The target is a putative bacterial pterin-4-alpha-carbinolamine dehydratase: MAQLDDTDRQTLETVLFPRGWQRDGETLKRTYRFADFVQAFGWMNQVALVAERINHHPEWRNVWNRVEVTLTTHDAGGLTAKDVALAQAMEQLAMPFLADRTA

The starting binder is a 119-residue nanobody: EVQLVESGGGLVQAGGSLRLSCAASGFTFDLVSDYWYRQAPGKQRVVVASIALGIVPIYSNSVKGRFTISRDNAKNTVYLQMNSLKPEDTAVYYCARATLSGLPLTFHWGQGTQVTVSS

In silico complex, binder last:
Amino acid sequence: MAQLDDTDRQTLETVLFPRGWQRDGETLKRTYRFADFVQAFGWMNQVALVAERINHHPEWRNVWNRVEVTLTTHDAGGLTAKDVALAQAMEQLAMPFLADRTA
Amino acid sequence: EVQLVESGGGLVQAGGSLRLSCAASGFTFDLVSDYWYRQAPGKQRVVVASIALGIVPIYSNSVKGRFTISRDNAKNTVYLQMNSLKPEDTAVYYCARATLSGLPLTFHWGQGTQVTVSS
């Protein structure tokens, strides 16, 4: 059943939340802002390769340089390790291109 | 086992061009993201460009329009064509590859190649 273990909860608290992820009930959410559309869409495409490989896909929308992301595991009825791992991959792929993450 | 080896660096005058190569070995799968980073003296290593199979390359604003990343899958080699070079492009250039075979992602790094642009 969908339940985060202590390692996943520690990852949320020490890695993901400080970077702007939020837990909203049974979802994880973050909004990414890149320098322009090509960076945002290019990042989404790199994430898509990962998502398809692991068979776990985000709910997201993109408006110009902004990508709003929501992660959850629908068939588990909540968050699973896949949500935490995909969020970490999103961070790793975004970090090279985030021009101003604090503005 | 897994290696990334950069080559093609050197000394060039401002306005000149260089082409960097990154030969990858020890990999046989096709799902990777390839990067070029650079590190100027005393500065943090920052991304220059990225490319993944089947998608449009991504560039940092500082090199957009001047640099082109490309990939030859048959040779498992990534290139960075650098045109209109400026002294501020002086740095050690590293290639990196993220393997997408599992999570979390694993990054592999080359040892770097020096690019020096004289004014």

The site is mostly helical. One stretch of the target runs from V38 to I54 and presents Q39, G42, N45, Q46, L49, V50 and R53. Another supplies A85, A89, Q92 and L93, and loops add D36, P96 and F97. The nanobody sets CDR1 beside target R53, lays CDR2 along Q39 to Q46, and spreads the CDR3 leucines across both stretches. Its framework joins in too, with Y37 and V47 against the target's P96 loop and K64 in a salt bridge with target D36.

Numbering is sequential along each chain and follows no antibody scheme. Nothing here is measured: every structure and every effect on binding is a computed prediction. Each variant is built on, and compared with, the best design so far, which I call the baseline.

The first variant combines S33R in CDR1 with I55V in CDR2. The serine only grazes target Q46, while the isoleucine rests on N45 and Q46. Binding-wise, the variant is predicted to be impaired. It cannot be placed reliably on the target, so there are no new contacts to read. A long arginine may crowd Q46, but the two swaps cannot be separated.

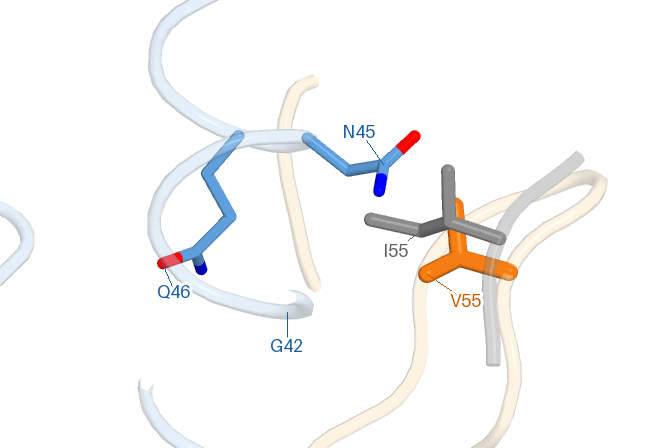
I55V beside target G42, N45 and Q46, with the old side chain in gray, the new one in orange and target residues in blue. These views use one predicted model apiece and draw its polar contacts as dashes; only those that persist from model to model count as bonds in the text.

Next come L31K and A52T. Binder L31 lies against target R53, and binder A52 just brushes Q46 and L49. Predicted binding stays put. The threonine settles on Q46, but the lysine finds no lasting partner, perhaps because R53 is also positive. Binder L53 picks up target L49, while binder S50 loses its hydrogen bond to Q46 and its contact with F97, so the changes may simply cancel.

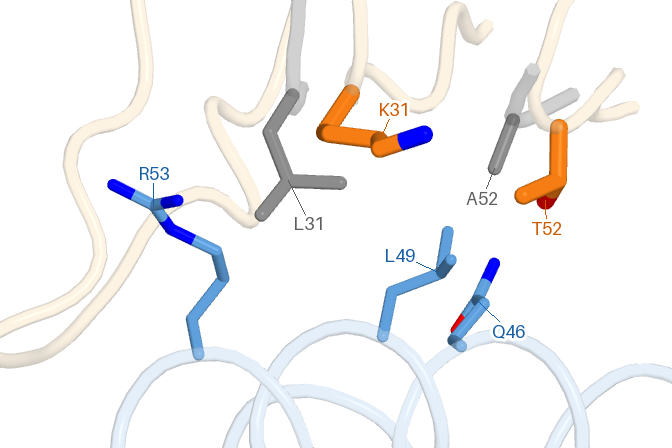
A52T and L31K, with target Q46, L49 and R53.

S33T adds a methyl group to the serine at the edge of target Q46. Against the baseline, the computed outcome is a wash. The threonine now packs against Q46, as do binder A52 and L100, but binder S50 again gives up its hydrogen bond there. It looks like a trade of polar contact for packing, with no net profit.

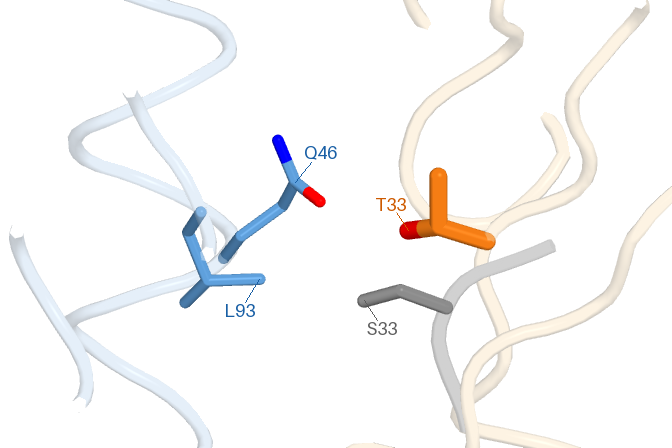
S33T, shown with target Q46 and L93.

L105W enlarges a CDR3 leucine that sits among target A89, Q92 and L93. In binding terms, the model has this variant impaired. No dependable pose emerges. My reading is that this patch of helix accommodates a leucine but leaves too little room for a rigid indole.

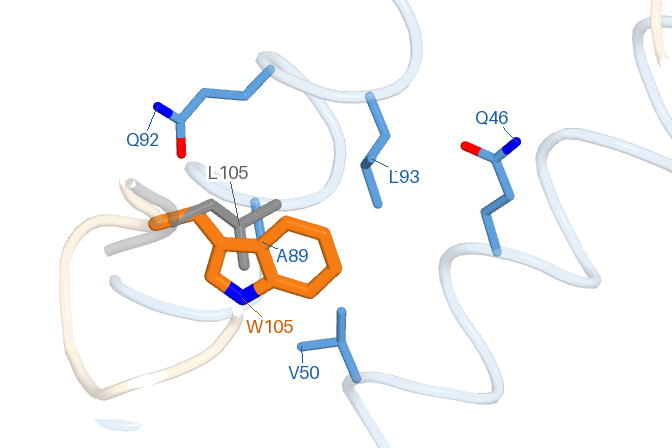
L105W laid onto the baseline's pose, with target Q46, V50, A89, Q92 and L93.

L31D puts an acid in place of the leucine that leans on target R53. Expected binding holds level. One might imagine a salt bridge, but the aspartate hardly reaches the arginine. Elsewhere, binder L53 gains target L49 and binder I55 comes away from N45 and Q46. An opposite charge nearby evidently offers little without the geometry to pair.

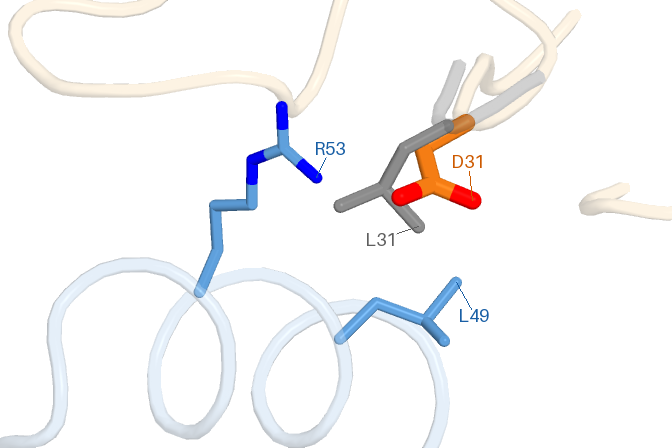
L31D near target L49 and R53.

L100Y replaces the CDR3 leucine covering target L49 and V50. Relative to the baseline, the predicted result is a draw. The ring reaches farther along the helix to R53 and I54, while binder V32 takes up V50 and L93 and binder D30 meets R53. The hydrophobic coverage seems to be redistributed more than improved.

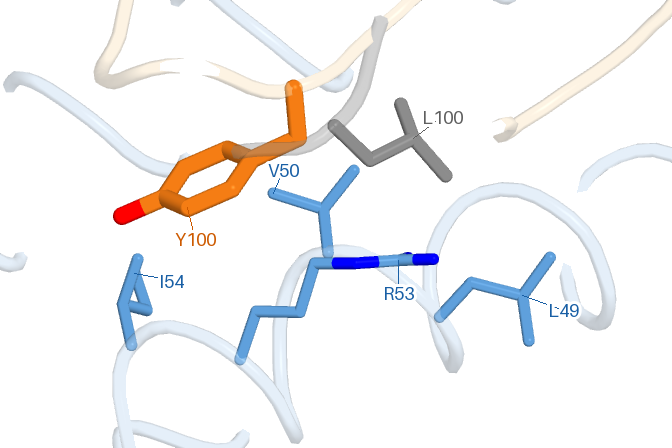
L100Y with target L49, V50, R53 and I54.

S33A strips the hydroxyl from the serine that skims target Q46. Binding-wise, this variant is modelled as improved, and it becomes the baseline. The alanine packs against Q46, and the backbone of binder F29, D30 and L31 now hydrogen bonds to target R53, although CDR2 and CDR3 shed a little packing. Threonine also reaches Q46 without benefit, so the likely advantage is being both small and nonpolar, which may let CDR1 seat more closely.

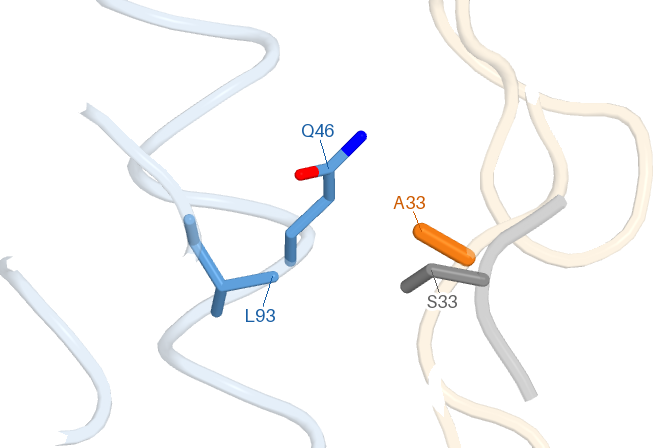
S33A next to target Q46 and L93.

V32I lengthens the neighbouring valine, which in the new baseline touches target Q46, V50 and L93. Computed binding stays where it is, and the valine remains. The isoleucine keeps V50 and L93 and exchanges Q46 for L49, while binder V56 loses target G42. In this setting the extra carbon appears only to shift the contact.

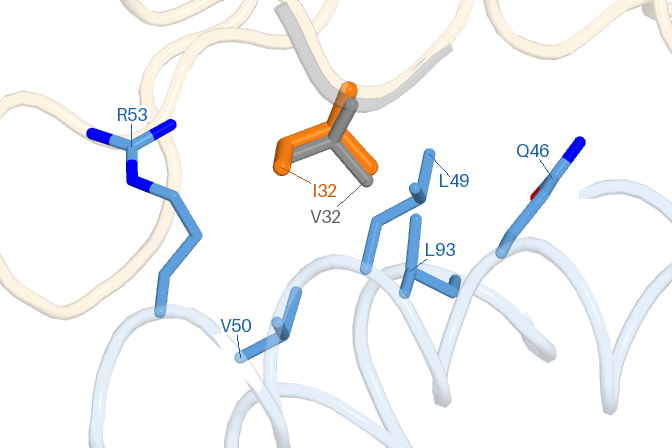
V32I among target Q46, L49, V50, R53 and L93.

D30S and I55M arrive together. Binder D30 holds target R53 through its backbone, and binder I55 rests on N45. The predicted outcome is neither gain nor loss. The serine also hydrogen bonds to R53, and the methionine spans N45 and L49, but binder F29 loses its bond to R53 and some packing goes elsewhere. The longer reach to L49 may just offset those losses.

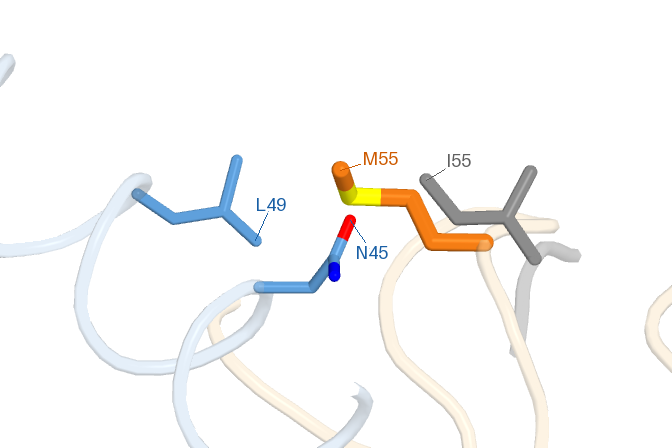
I55M alongside target N45 and L49.

I58V trims a CDR2 isoleucine lodged against target Q39, G42 and F97. As far as binding goes, the variant is predicted to be weaker. The valine touches the same residues, while over in CDR1 the backbone bonds to target R53 give way to a salt bridge from binder D30. These contacts do not clearly explain the loss. Possibly the hollow that G42 leaves on the helix needs the full isoleucine to fill it.

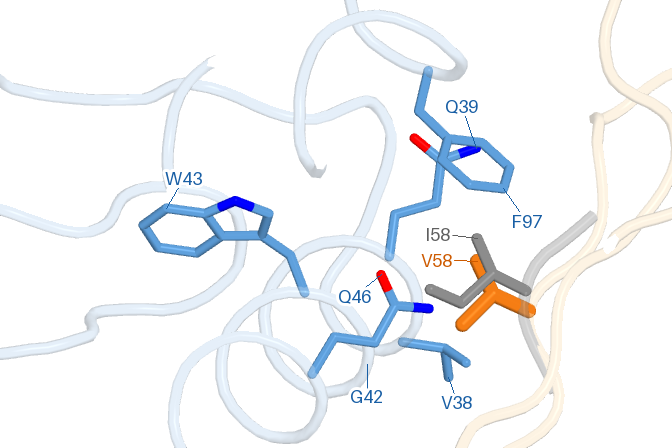
I58V with target V38, Q39, G42, W43, Q46 and F97.

D30Y and Y59Q change two residues that hydrogen bond through their backbones, to target R53 and Q39 respectively. Predicted binding goes down sharply. The model finds no convincing placement for the nanobody. A side chain can matter even when the contact is through the backbone, for instance by bracing a loop, but I cannot say which swap does the damage.

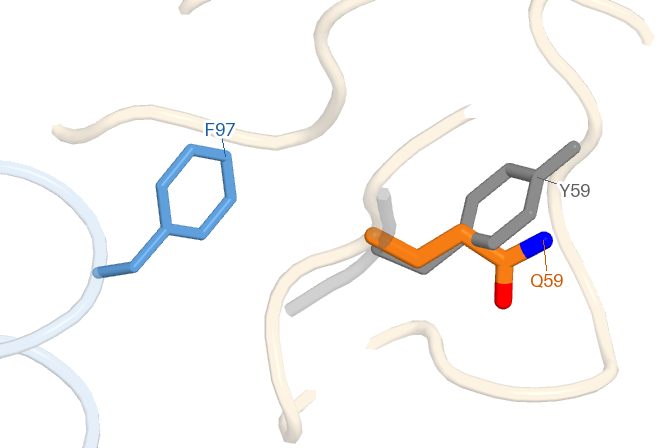
Y59Q, shown with target F97.

I55G removes the CDR2 side chain that lies on target N45. Against the baseline, the computed outcome is a large gain, and the swap is carried forward with S33A. The glycine scarcely touches N45. CDR1 exchanges its backbone bonds to target R53 for a D30 salt bridge, but the same exchange accompanies the loss with I58V, so it is a poor explanation. I suspect that glycine lets CDR2 turn with less strain, or removes bulk that both isoleucine and methionine hold against the helix.

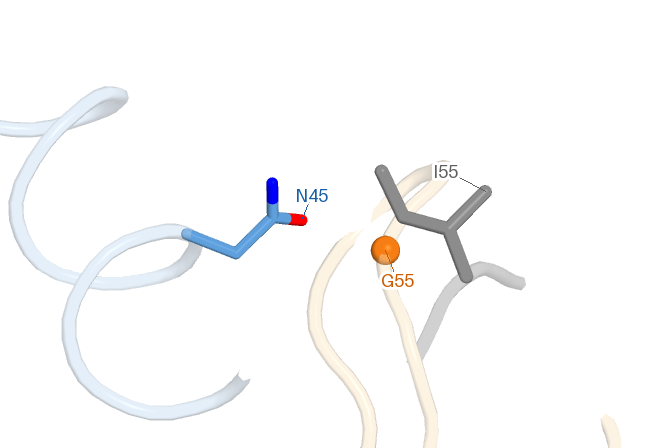
I55G beside target N45.

V32I now returns, paired with P57T. The valine contacts target Q46, V50 and L93, and the proline only brushes V38. Binding-wise, the prediction is an improvement, and both swaps join the baseline. The isoleucine covers L49, V50 and R53, while the threonine stays as marginal as the proline. Binder Y35 gains a hydrogen bond to target Q46, and backbone bonds from binder D30 and L31 to R53 replace the salt bridge. Since V32I alone is neutral on the earlier baseline, the benefit could come from freeing the backbone at 57, from the pair, or from how isoleucine fits once G55 is present.

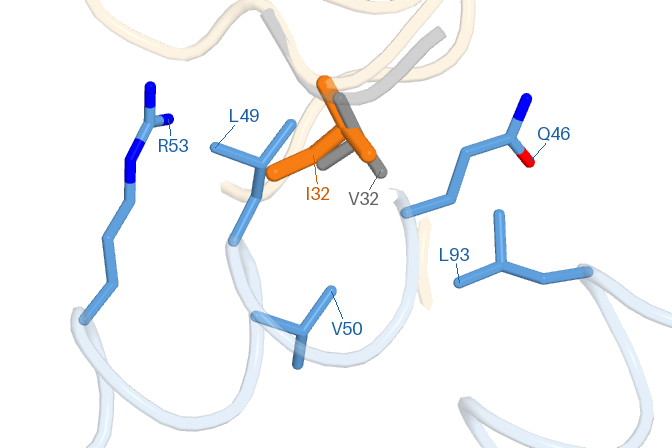
V32I in the paired variant, with target Q46, L49, V50, R53 and L93.

P104N replaces a CDR3 proline in glancing contact with target Q92. Modelled binding does not shift appreciably. The asparagine makes no persistent contact, and binder I32 slips off target R53. This side chain probably contributes little to the interface.

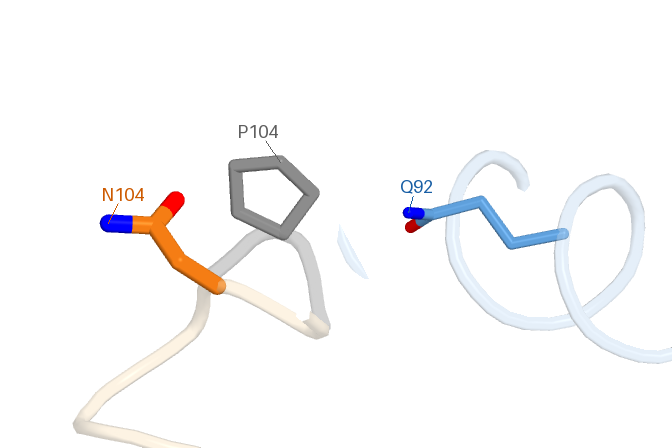
P104N near target Q92.

I32H comes with Y59F. The isoleucine lies across target L49, V50 and R53, and the tyrosine's backbone bonds to Q39. Compared with the baseline, the predicted outcome is a heavy loss. The phenylalanine preserves the Q39 bond, but the histidine has no stable hold on the target. CDR1 rearranges, trading its backbone bonds to R53 for a D30 salt bridge and packing by L31. A polar ring facing a greasy patch is the likelier culprit, though neither swap is tested alone.

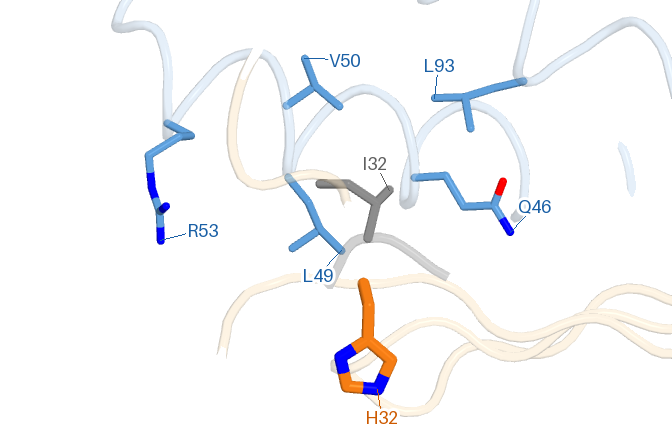
I32H with target Q46, L49, V50, R53 and L93.

D30I makes a hydrophobic residue of the aspartate whose backbone bonds to target R53. For binding, the variant is computed to be essentially unchanged. The new side chain lies against R53, binder L31 loses its backbone bond there, and binder I32 shifts from R53 to target L93. Together with the serine variant, this suggests that the charge at position 30 is dispensable.

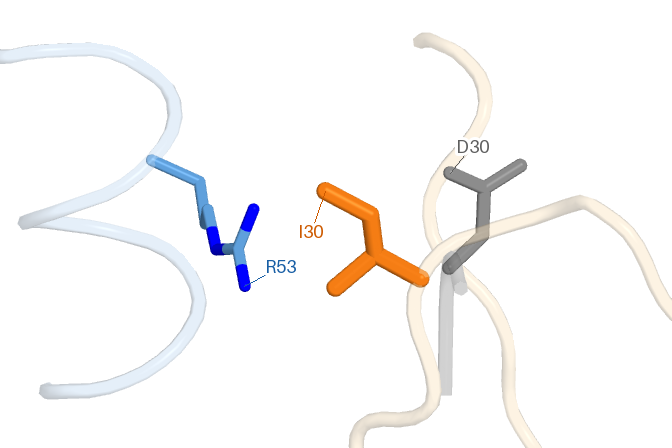
D30I next to target R53.

L103Y puts a ring where a CDR3 leucine meets target I54 and A85. Predicted binding holds steady. The tyrosine keeps both partners, and binder P104 moves onto target Q92. There is apparently room for more bulk here, but no reward for it.

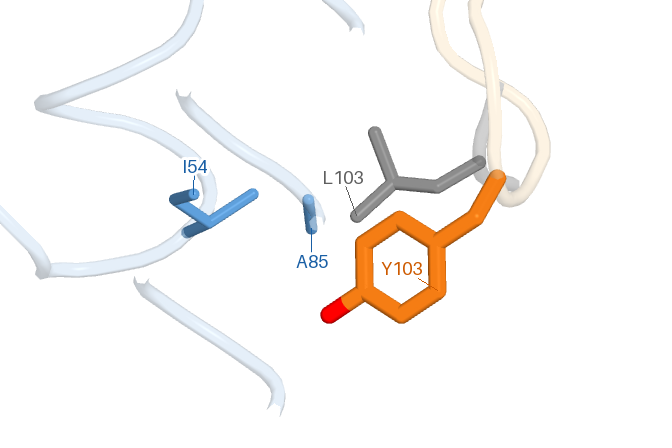
L103Y with target I54 and A85.

L100I and L103N alter two CDR3 leucines, the first on target V50 and R53, the second on I54 and A85. Set against the baseline, the modelled outcome is a wash. The isoleucine keeps its predecessor's partners, while the asparagine leaves its patch and makes a backbone hydrogen bond to target Q92. Binder P104 settles onto target Q88 and A89, and binder D30 forms a salt bridge with R53, which may make up for the lost packing.

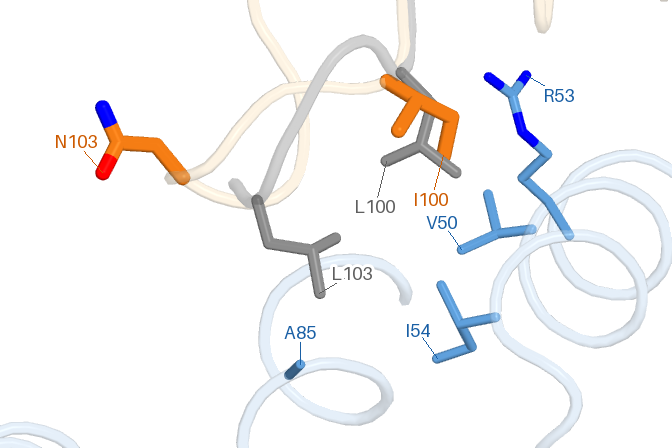
L100I and L103N, with target V50, R53, I54 and A85.

The best design overall carries V32I, S33A, I55G and P57T, and is predicted to bind far better than the start: EVQLVESGGGLVQAGGSLRLSCAASGFTFDLIADYWYRQAPGKQRVVVASIALGGVTIYSNSVKGRFTISRDNAKNTVYLQMNSLKPEDTAVYYCARATLSGLPLTFHWGQGTQVTVSS

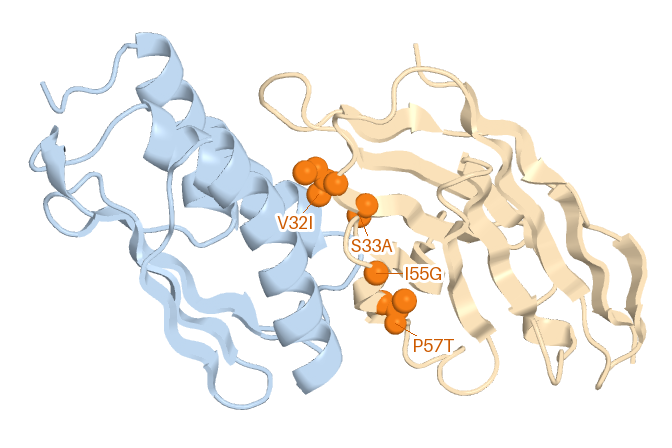
The whole final complex, with the target in pale blue, the binder in pale orange and the side chains that differ from the start as orange spheres.

What the predictions favor on this target is compact, mostly nonpolar side chains on the helices, supported by a few hydrogen bonds. In CDR1, that means alanine at 33 against target Q46 and an aliphatic residue at 32 over V50, with binder Y35 and S50 satisfying the Q46 amide. In CDR2, it means glycine at 55 and a full isoleucine at 58 over target G42 and F97, with threonine at 57 supported only in company with I32. In CDR3, leucine suits position 105 against target A89, Q92 and L93. The best design also keeps the backbone bond from binder Y59 to target Q39, along with framework contacts to target D36, P96 and F97 that no variant tests.

Binder positions 30, 31, 100, 103 and 104 accept some variety without predicted gain, and a salt bridge to target R53 is no sign of a better design. The predictions argue against tryptophan at 105 and against shortening 58. They also disfavor the pairs S33R with I55V, D30Y with Y59Q, and I32H with Y59F, so it is prudent to keep bulky polar groups out of 32 and 33 and to leave the tyrosine at 59.